Engineer: The target is the 3-phenylpropionate dioxygenase ferredoxin--NAD(+) reductase component from Gammaproteobacteria.

Target sequence: MVIYGIGISANEQLAREANLDTANGIVIDEACRTCDPAIFAGGDVAITRLDNGALHRCESWENANNQAQIAAAAMLGLPLPLLPPPWFWSDQYSDNLQFIGDMRGDDWLCRGNPETQKAIWFNLQNGVLIGAVTLNQGREIRPIRKWIQSGKTFDAKLLIDENIALKSL

Starting minibinder: GLKLTDRDGVNVVSYDGREVLRFTSKDDKDDDEPTRSSVKARANGREVDAEVNTLSPNSFVVTLR

Predicted complex (target, then binder):
């Protein structure tokens, strides 16, 4: 079976005609498998159903590159690679900003106070941590990277409560 | 092992020098032209034929035969 079209909407229509699950994208598992065992998908066209049933989308060139490697490994019966999420940083005057994971989420939560020059913004999608921005909190990037990489879910109220240490979560 | 290379907006994943799949990044002129390729790979003692379609940039759909 061959899936083709001229855009994301056309891809979803053709995927449904081929009996693939769709949800504003072709539904895949974490190994880039669709519901058809002969079909894999990834990148911007795909939406991942996690083990907890949540849907997770990431539209970035780094995600597409990562999913291509994951799909290739799954197709060949190899162990799936453990790949880091995208990571950037910028120094602006005396402030350090670090960005990790998907920056396009709608559900940003702030821990700390930007006016005191120490804050972390978390990008949650259906409870799953998919991205973060740190302001002068770069030491927290290492645990955040592991959380994003593992698909860890969080209670939003616990994430923003500064009385609860991040390491305890 | 697995390798990813990016050459002028074309991303290729290979295993032991053989292409497994490819796709194009964003910023190509026209997003509506699919890219189609066929590859052979070997896993778990079996040869696998795959047809790779890129229906839009930064995306791939692969059908095993």
């Amino acid at each position: 079976m061959v899936i083709y079209g001229i855009g994301i909407s056309a891809n979803e229509q053709l995927a449904r005609e081929a009996n693939l699950d769709t949800a504003n994208g072709i539904v895949i598992d974490e190994a880039c498998r669709t519901c058809d065992p002969a079909i894999f998908a990834g990148g911007d066209v795909a939406i991942t159903r996690l083990d907890n049933g949540a849907l997770h989308r990431c539209e970035s060139w780094e995600n597409a590159n990562n999913q291509a490697q994951i799909a290739a490994a799954a197709m060949l019966g190899l162990p799936l690679p453990l790949l880091p999420p995208p990571w950037f940083w910028s120094d602006q005057y005396s402030d350090n900003l670090q960005f990790i994971g998907d920056m396009r989420g709608d559900d940003w939560l702030c821990r700390g106070n930007p006016e005191t020059q120490k804050a972390i913004w978390f990008n949650l999608q259906n409870g799953v941590l998919i991205g973060a921005v740190t302001l002068n909190q770069g030491r927290e990037i290492r645990p955040i990277r592991k959380w994003i990489q593992s698909g860890k879910t969080f209670d939003a109220k616990l994430l923003i409560d500064e009385n609860i240490a991040l390491k305890s979560l | 092992g697995l390798k990813l290379t990016d050459r002028d907006g074309v991303n290729v994943v290979s295993y032991d020098g053989r292409e497994v799949l490819r796709f194009t990044s964003k910023d190509d002129k026209d997003d509506d032209e699919p890219t189609r390729s066929s590859v052979k790979a070997r896993a778990n003692g079996r040869e696998v034929d795959a047809e790779v379609n890129t229906l839009s940039p930064n995306s791939f759909v692969v059908t095993l035969r």

Analyst: All structures and outcomes here are computed predictions, untested by experiment.

Engineer: What do the binder mutations R36->K and S59->Q do?

Analyst: They are computed to be unfavorable. Binder S59, in strand 6, hydrogen-bonds to the backbone of target D44 and V45, while binder R36 has no stable contact. The variant cannot be placed reliably, so its contacts are unknown, but glutamine may be too long to reproduce serine's bonds.

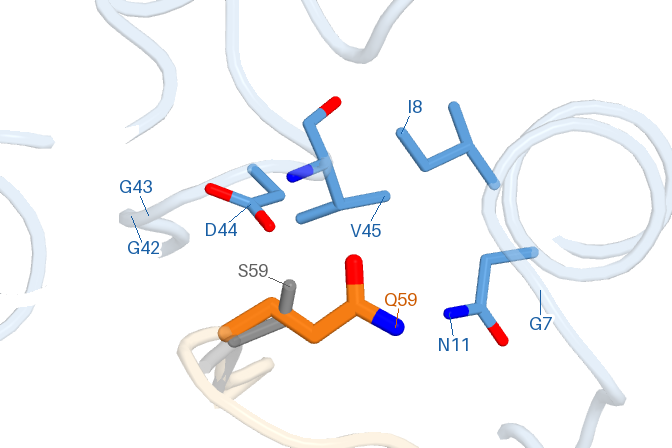
S59->Q near target D44 and V45, with the old side chain gray, the new one orange and target residues blue. Each close-up shows one of several predicted models, with close polar atoms joined by dashes; some don't hold up in repeat predictions, and the text doesn't count them.

Engineer: What about R36->K with N58->A and V62->F?

Analyst: The calculation strongly disfavors them, and no dependable complex emerges. Binder loop residue N58 hydrogen-bonds to target D44 and S60, and binder V62 lies against target M75. Alanine lacks the polar side chain and phenylalanine may be too bulky, but neither effect is isolated.

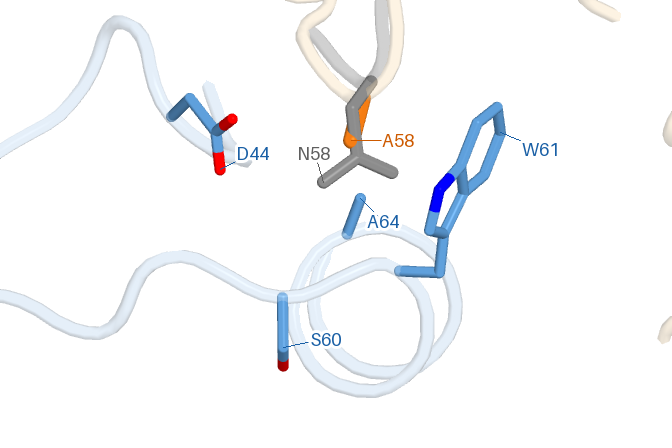
N58->A beside target D44, S60 and W61.

Engineer: How do D6->S and P34->I fare?

Analyst: They are predicted to boost binding, and both enter the parent sequence. Binder position 6, in strand 1, goes from no steady contact to grazing target N65, while loop position 34 stays uninvolved. So small a contact change hardly explains the gain.

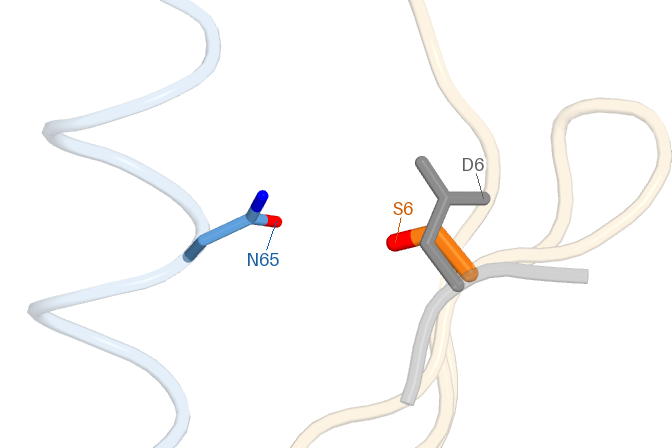
D6->S near target N65.

Engineer: And L2->A with S6->T?

Analyst: That pair is predicted to be harmful and is dropped. Binder L2 rests on target A73, which alanine seems too short to reach, and threonine loses the light touch on target N65. Binder N44 gains contact with target L78, while binder T63 loses target I39.

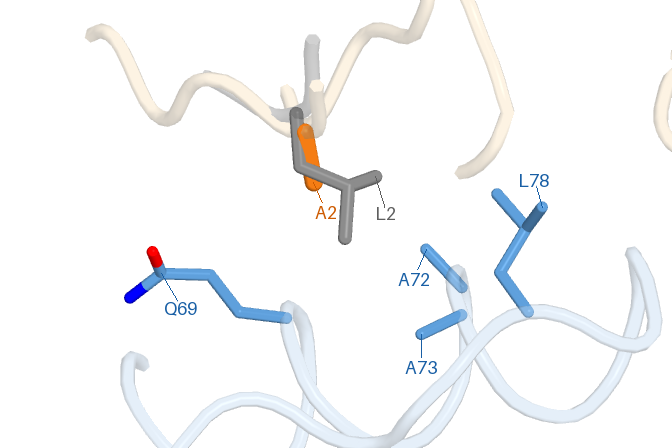
L2->A near target Q69, A72 and A73.

Engineer: What happens with A43->F and S59->A?

Analyst: They are computed to be very unfavorable, leaving the binder's placement uncertain. Binder A43, in strand 4, sits against target L76 and L78, where a ring may not fit. Alanine at binder position 59 also lacks a hydroxyl for the target backbone. Either could be responsible.

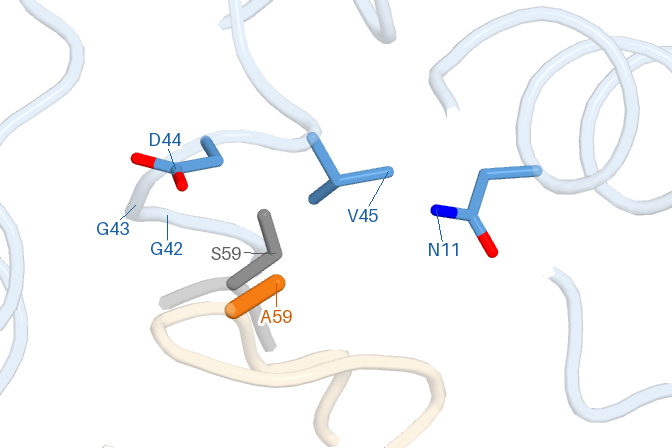
S59->A beside target G43, D44 and V45.

Engineer: Take F23->I, R46->K and F60->M together.

Analyst: These are predicted to diminish binding sharply, with no trustworthy structure. Binder F23 covers target A64, N65 and A68, and binder F60 nestles between target strand residues A41 and G42 and helix residues Q67, A68 and A71. Losing both rings probably matters more than changing binder R46, which only skims the target.

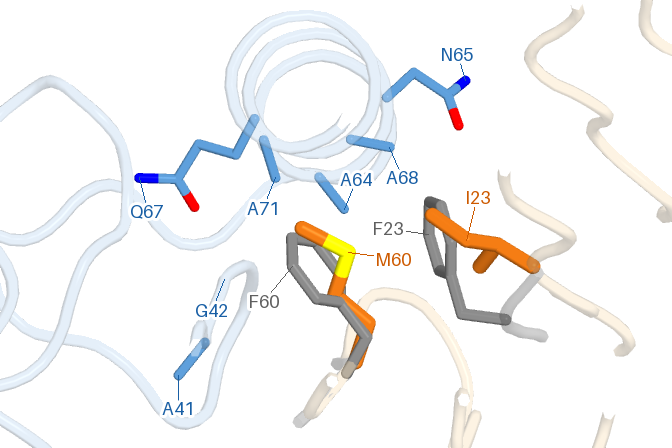
F60->M and F23->I around target G42, A64 and A68.

Engineer: How about Y15->N and F60->Y?

Analyst: They are predicted to be harmless, but bring no gain and are not kept. Binder Y60 retains the backbone bond to target G42 and adds hydrogen bonds to the backbone of target A64 and A68, though it loses target Q67 and A71. The smaller N15 keeps target L76 but loses L78, and binder A43 and V48 lose some packing. Gains and losses may cancel.

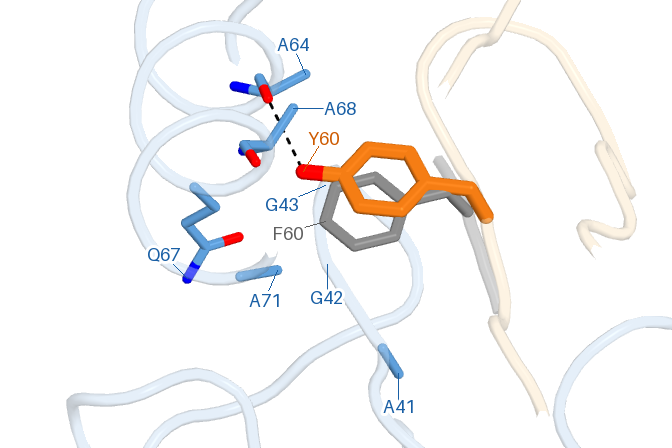
F60->Y among target A41, G42, A64 and A68.

Engineer: What does S59->H with F60->L give?

Analyst: A result strongly disfavored by the calculation. The new contacts cannot be read with confidence. Histidine may crowd the serine's site by target D44 and V45, and leucine may fill the space beside target A68 less well than a flat ring.

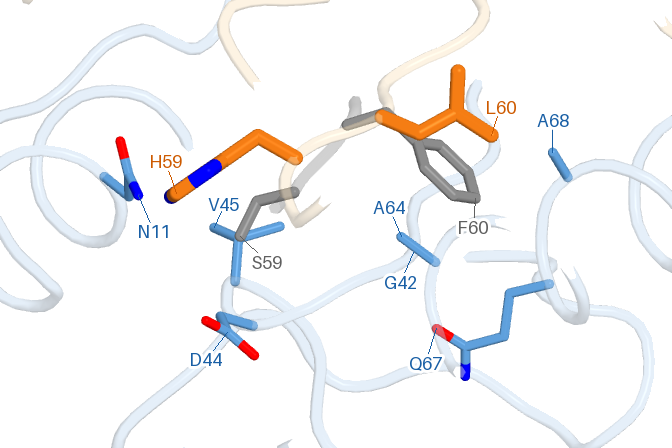
F60->L and S59->H near target G42, D44, V45 and A68.

Engineer: And R46->K with L55->T?

Analyst: The computed effect is neutral, so the parent sequence stands. Binder loop position 55 trades packing against target A10 and N11 for a hydrogen bond to N11, plausibly an even exchange. Binder position 46 loses its faint contacts, and binder R42 replaces A43 and V48 against target L76.

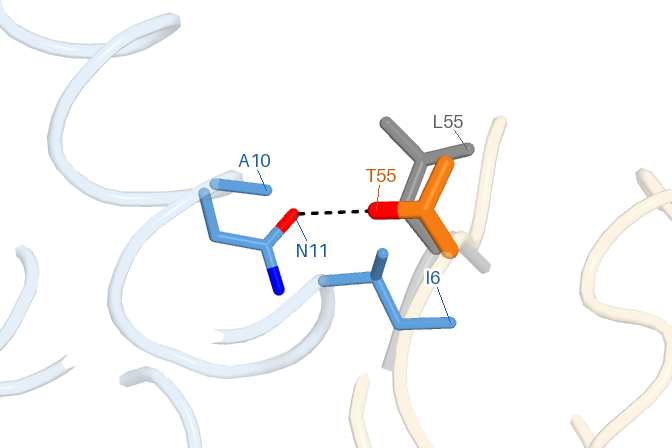
L55->T beside target A10 and N11.

Engineer: What about L21->E and A43->L?

Analyst: They are predicted to be very harmful, and the binder finds no reliable position. Binder L21, in strand 3, touches target A68, so glutamate would probably bury a charge against a nonpolar helix. Enlarging binder A43 could again crowd target L76 and L78.

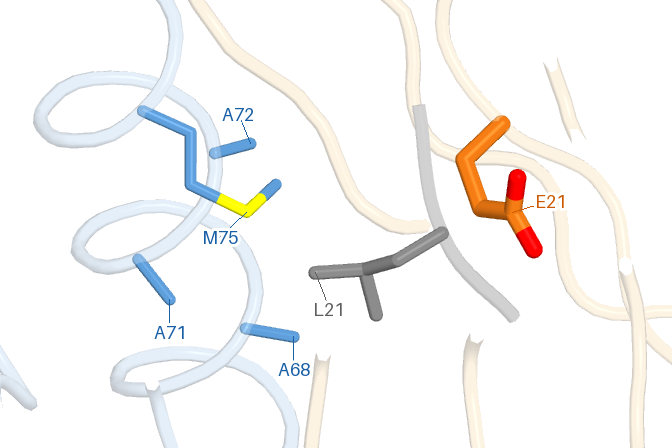
L21->E, laid onto the earlier design's pose, near target A68, A71, A72 and M75.

Engineer: How does the trial of D27->L, S56->Q and N58->M turn out?

Analyst: It is computed to make little difference and is not carried forward. Binder Q56 still hydrogen-bonds to target N11, though it leaves target G7. Binder M58 keeps the backbone pairing with target D44 and loses asparagine's other hydrogen bonds, perhaps compensating by lying against target W61 and A64. Binder position 27 has no steady contact either way.

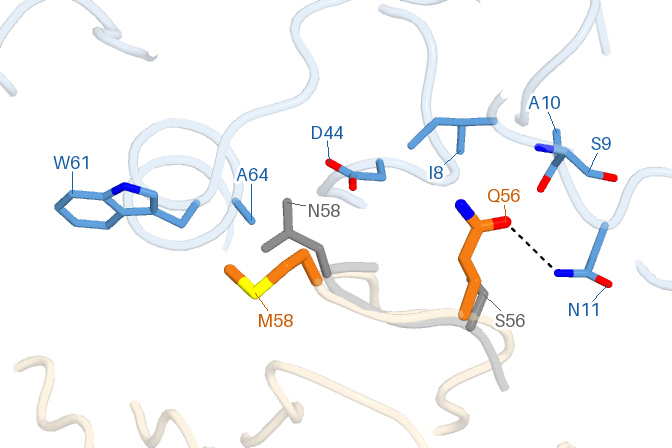
N58->M and S56->Q near target N11, D44, W61 and A64.

Engineer: What do D32->T and V39->T do?

Analyst: They are favored by the calculation and join the parent sequence. Binder loop position 32 stays out of contact, and T39, in strand 4, now brushes target M75. Further along, binder A41 meets M75, and binder R42 forms a backbone hydrogen bond with it and leans on target L76, while binder A43 and V48 lose contacts there. The benefit may come indirectly from this rearrangement.

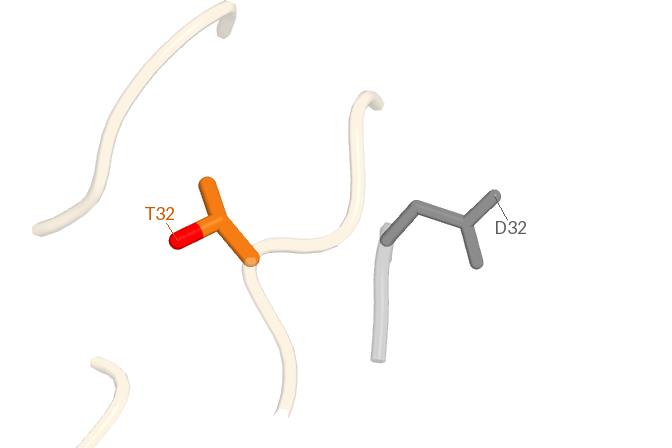
D32->T, with no target residue close enough to draw.

Engineer: And L55->M with F60->P?

Analyst: That is computed to be highly unfavorable, with no credible docked arrangement. Binder L55 contacts target N11 and L14, but proline is the likelier cause. It removes the aromatic ring and the backbone NH of a strand residue that pairs with target G42.

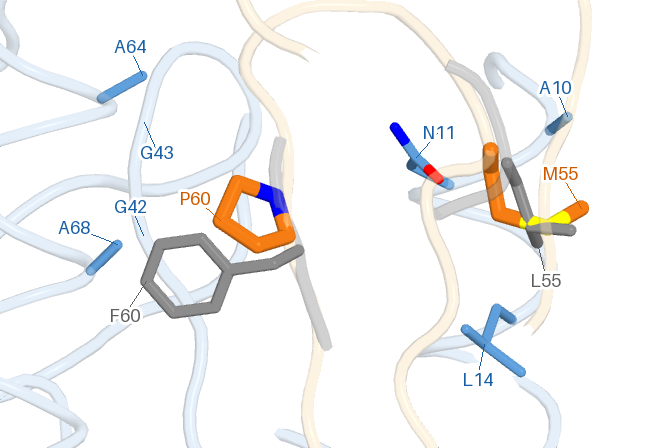
F60->P and L55->M near target N11, L14, G42 and A68.

Engineer: Consider V13->M, K40->R and A41->E.

Analyst: They are predicted to diminish binding greatly, and the new contacts are unresolved. Binder V13, in strand 2, fits against target A68, Q69 and A72, where methionine may be too long. Glutamate at binder position 41 would put a charge by nonpolar target M75. Binder K40 makes only glancing contact and seems less suspect.

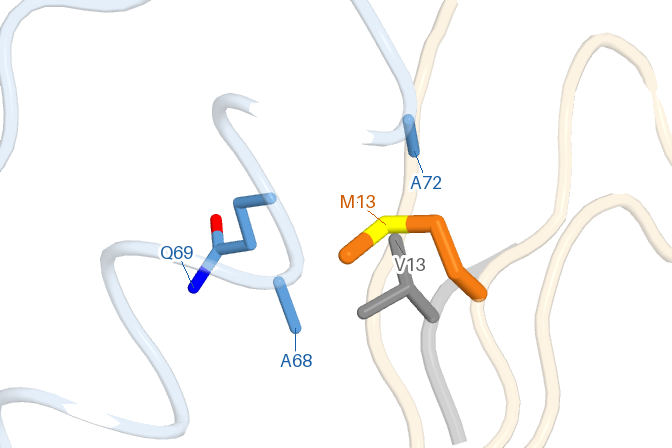
V13->M facing target A68, Q69 and A72.

Engineer: What comes of T32->D, I34->P and R42->I?

Analyst: They are predicted to be helpful, giving a new parent sequence. The first two restore starting loop residues without steady target contacts. Binder I42 keeps arginine's backbone bond to target M75 and its contact with L76, and a branched, nonpolar side chain may better suit both the strand and that leucine. Binder S25 also gains target W61, while binder L55 loses target N11 and L14. No single mutation can take the credit.

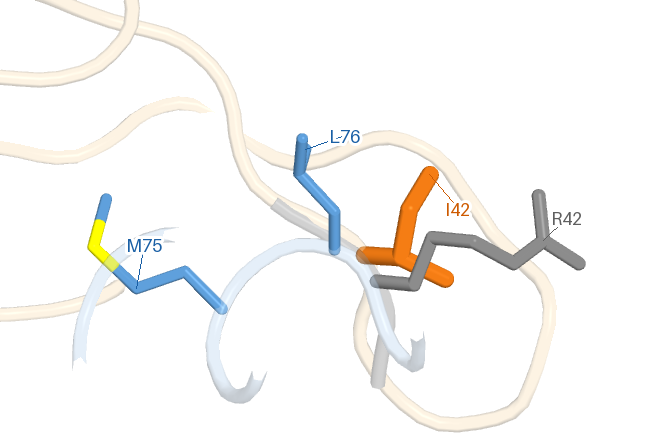
R42->I beside target M75 and L76.

Engineer: How about I42->L and S56->N?

Analyst: The calculation disfavors them heavily. Binder L42 still touches target L76 but loses the backbone bond to M75, and binder V20 loses M75 too. Binder S56 hydrogen-bonds to target N11 and the G7 backbone, whereas asparagine merely grazes them. Two modest mutations thus cost hydrogen bonds at separate sites.

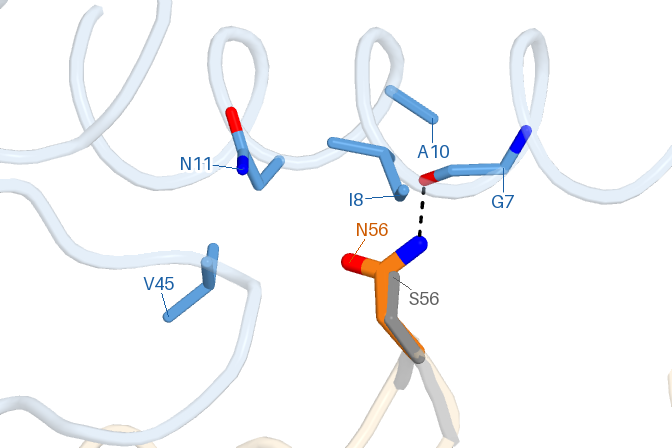
S56->N near target G7, I8 and N11.

Engineer: And S59->P with F60->Y?

Analyst: They are predicted to be severely harmful, with no well-defined complex. Tyrosine is tolerated at binder position 60 in an earlier background, which points toward proline. It cannot supply serine's hydrogen bonds to target D44 and V45 and may distort strand 6.

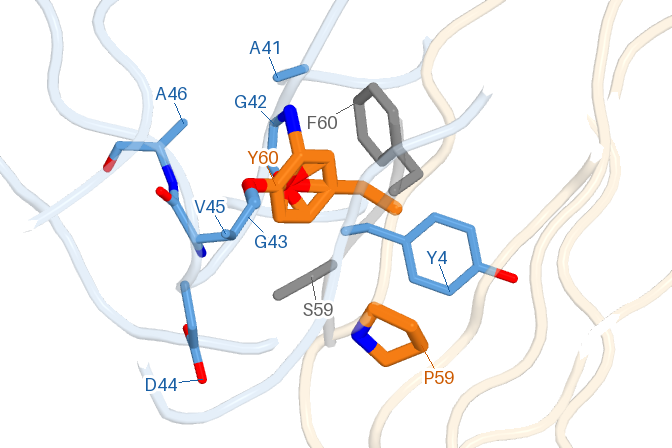
F60->Y and S59->P along target G42, D44 and V45.

Engineer: What do L21->R and V62->L do?

Analyst: They are computed to be strongly unfavorable, and the binder's position is again uncertain. Arginine would bring a charge to where binder L21 meets target A68. Leucine may fit beside target M75 less well than binder V62, or disturb its backbone pairing with target F40.

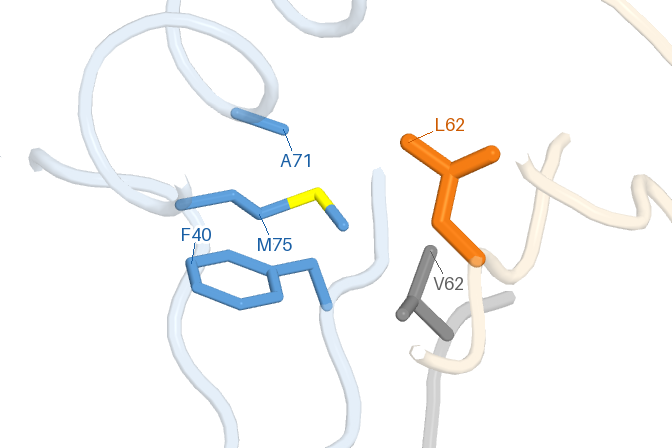
V62->L near target F40, A71 and M75.

Engineer: Which design ranks best overall?

Analyst: The one carrying D6->S, V39->T and R42->I, which the calculation favors far above the start.

Its sequence: GLKLTSRDGVNVVSYDGREVLRFTSKDDKDDDEPTRSSTKAIANGREVDAEVNTLSPNSFVVTLR

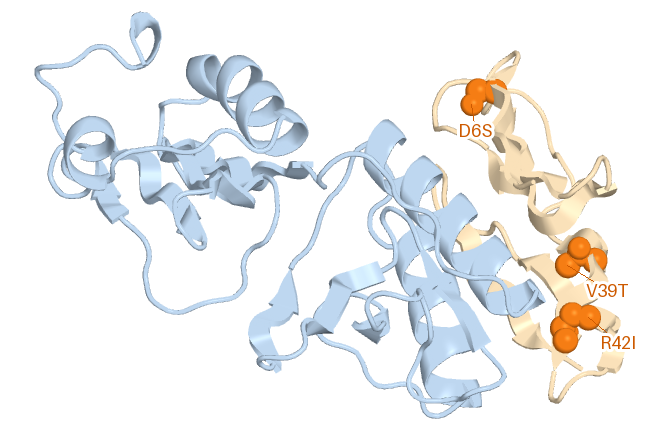
The whole final complex, with the target pale blue, the binder pale orange and side chains that differ from the start as orange spheres.

Engineer: What does this target want from a binder?

Analyst: The predictions favor strand pairing backed by nonpolar packing. Binder N58, F60, V62 and L64 make backbone bonds with target D44, G42, F40 and A38, and binder I42 adds one to target M75. Binder L2, L4, V13, V20, L21, F23 and A41 cover the alanine-rich target helix from A64 to L76.

Since the mutations come in groups, individual preferences are inferences. On the binder, the predictions favor an aromatic ring at 60, serine at 59, valine at 62, isoleucine at 42 and a side chain at 56 that hydrogen-bonds to target N11. Positions 15, 55 and 58 appear to allow some variation. The calculation disfavors variants with proline in strand 6, charges at 21 or 41, extra bulk at 13, 43 or 62, or smaller side chains at 2 or 23.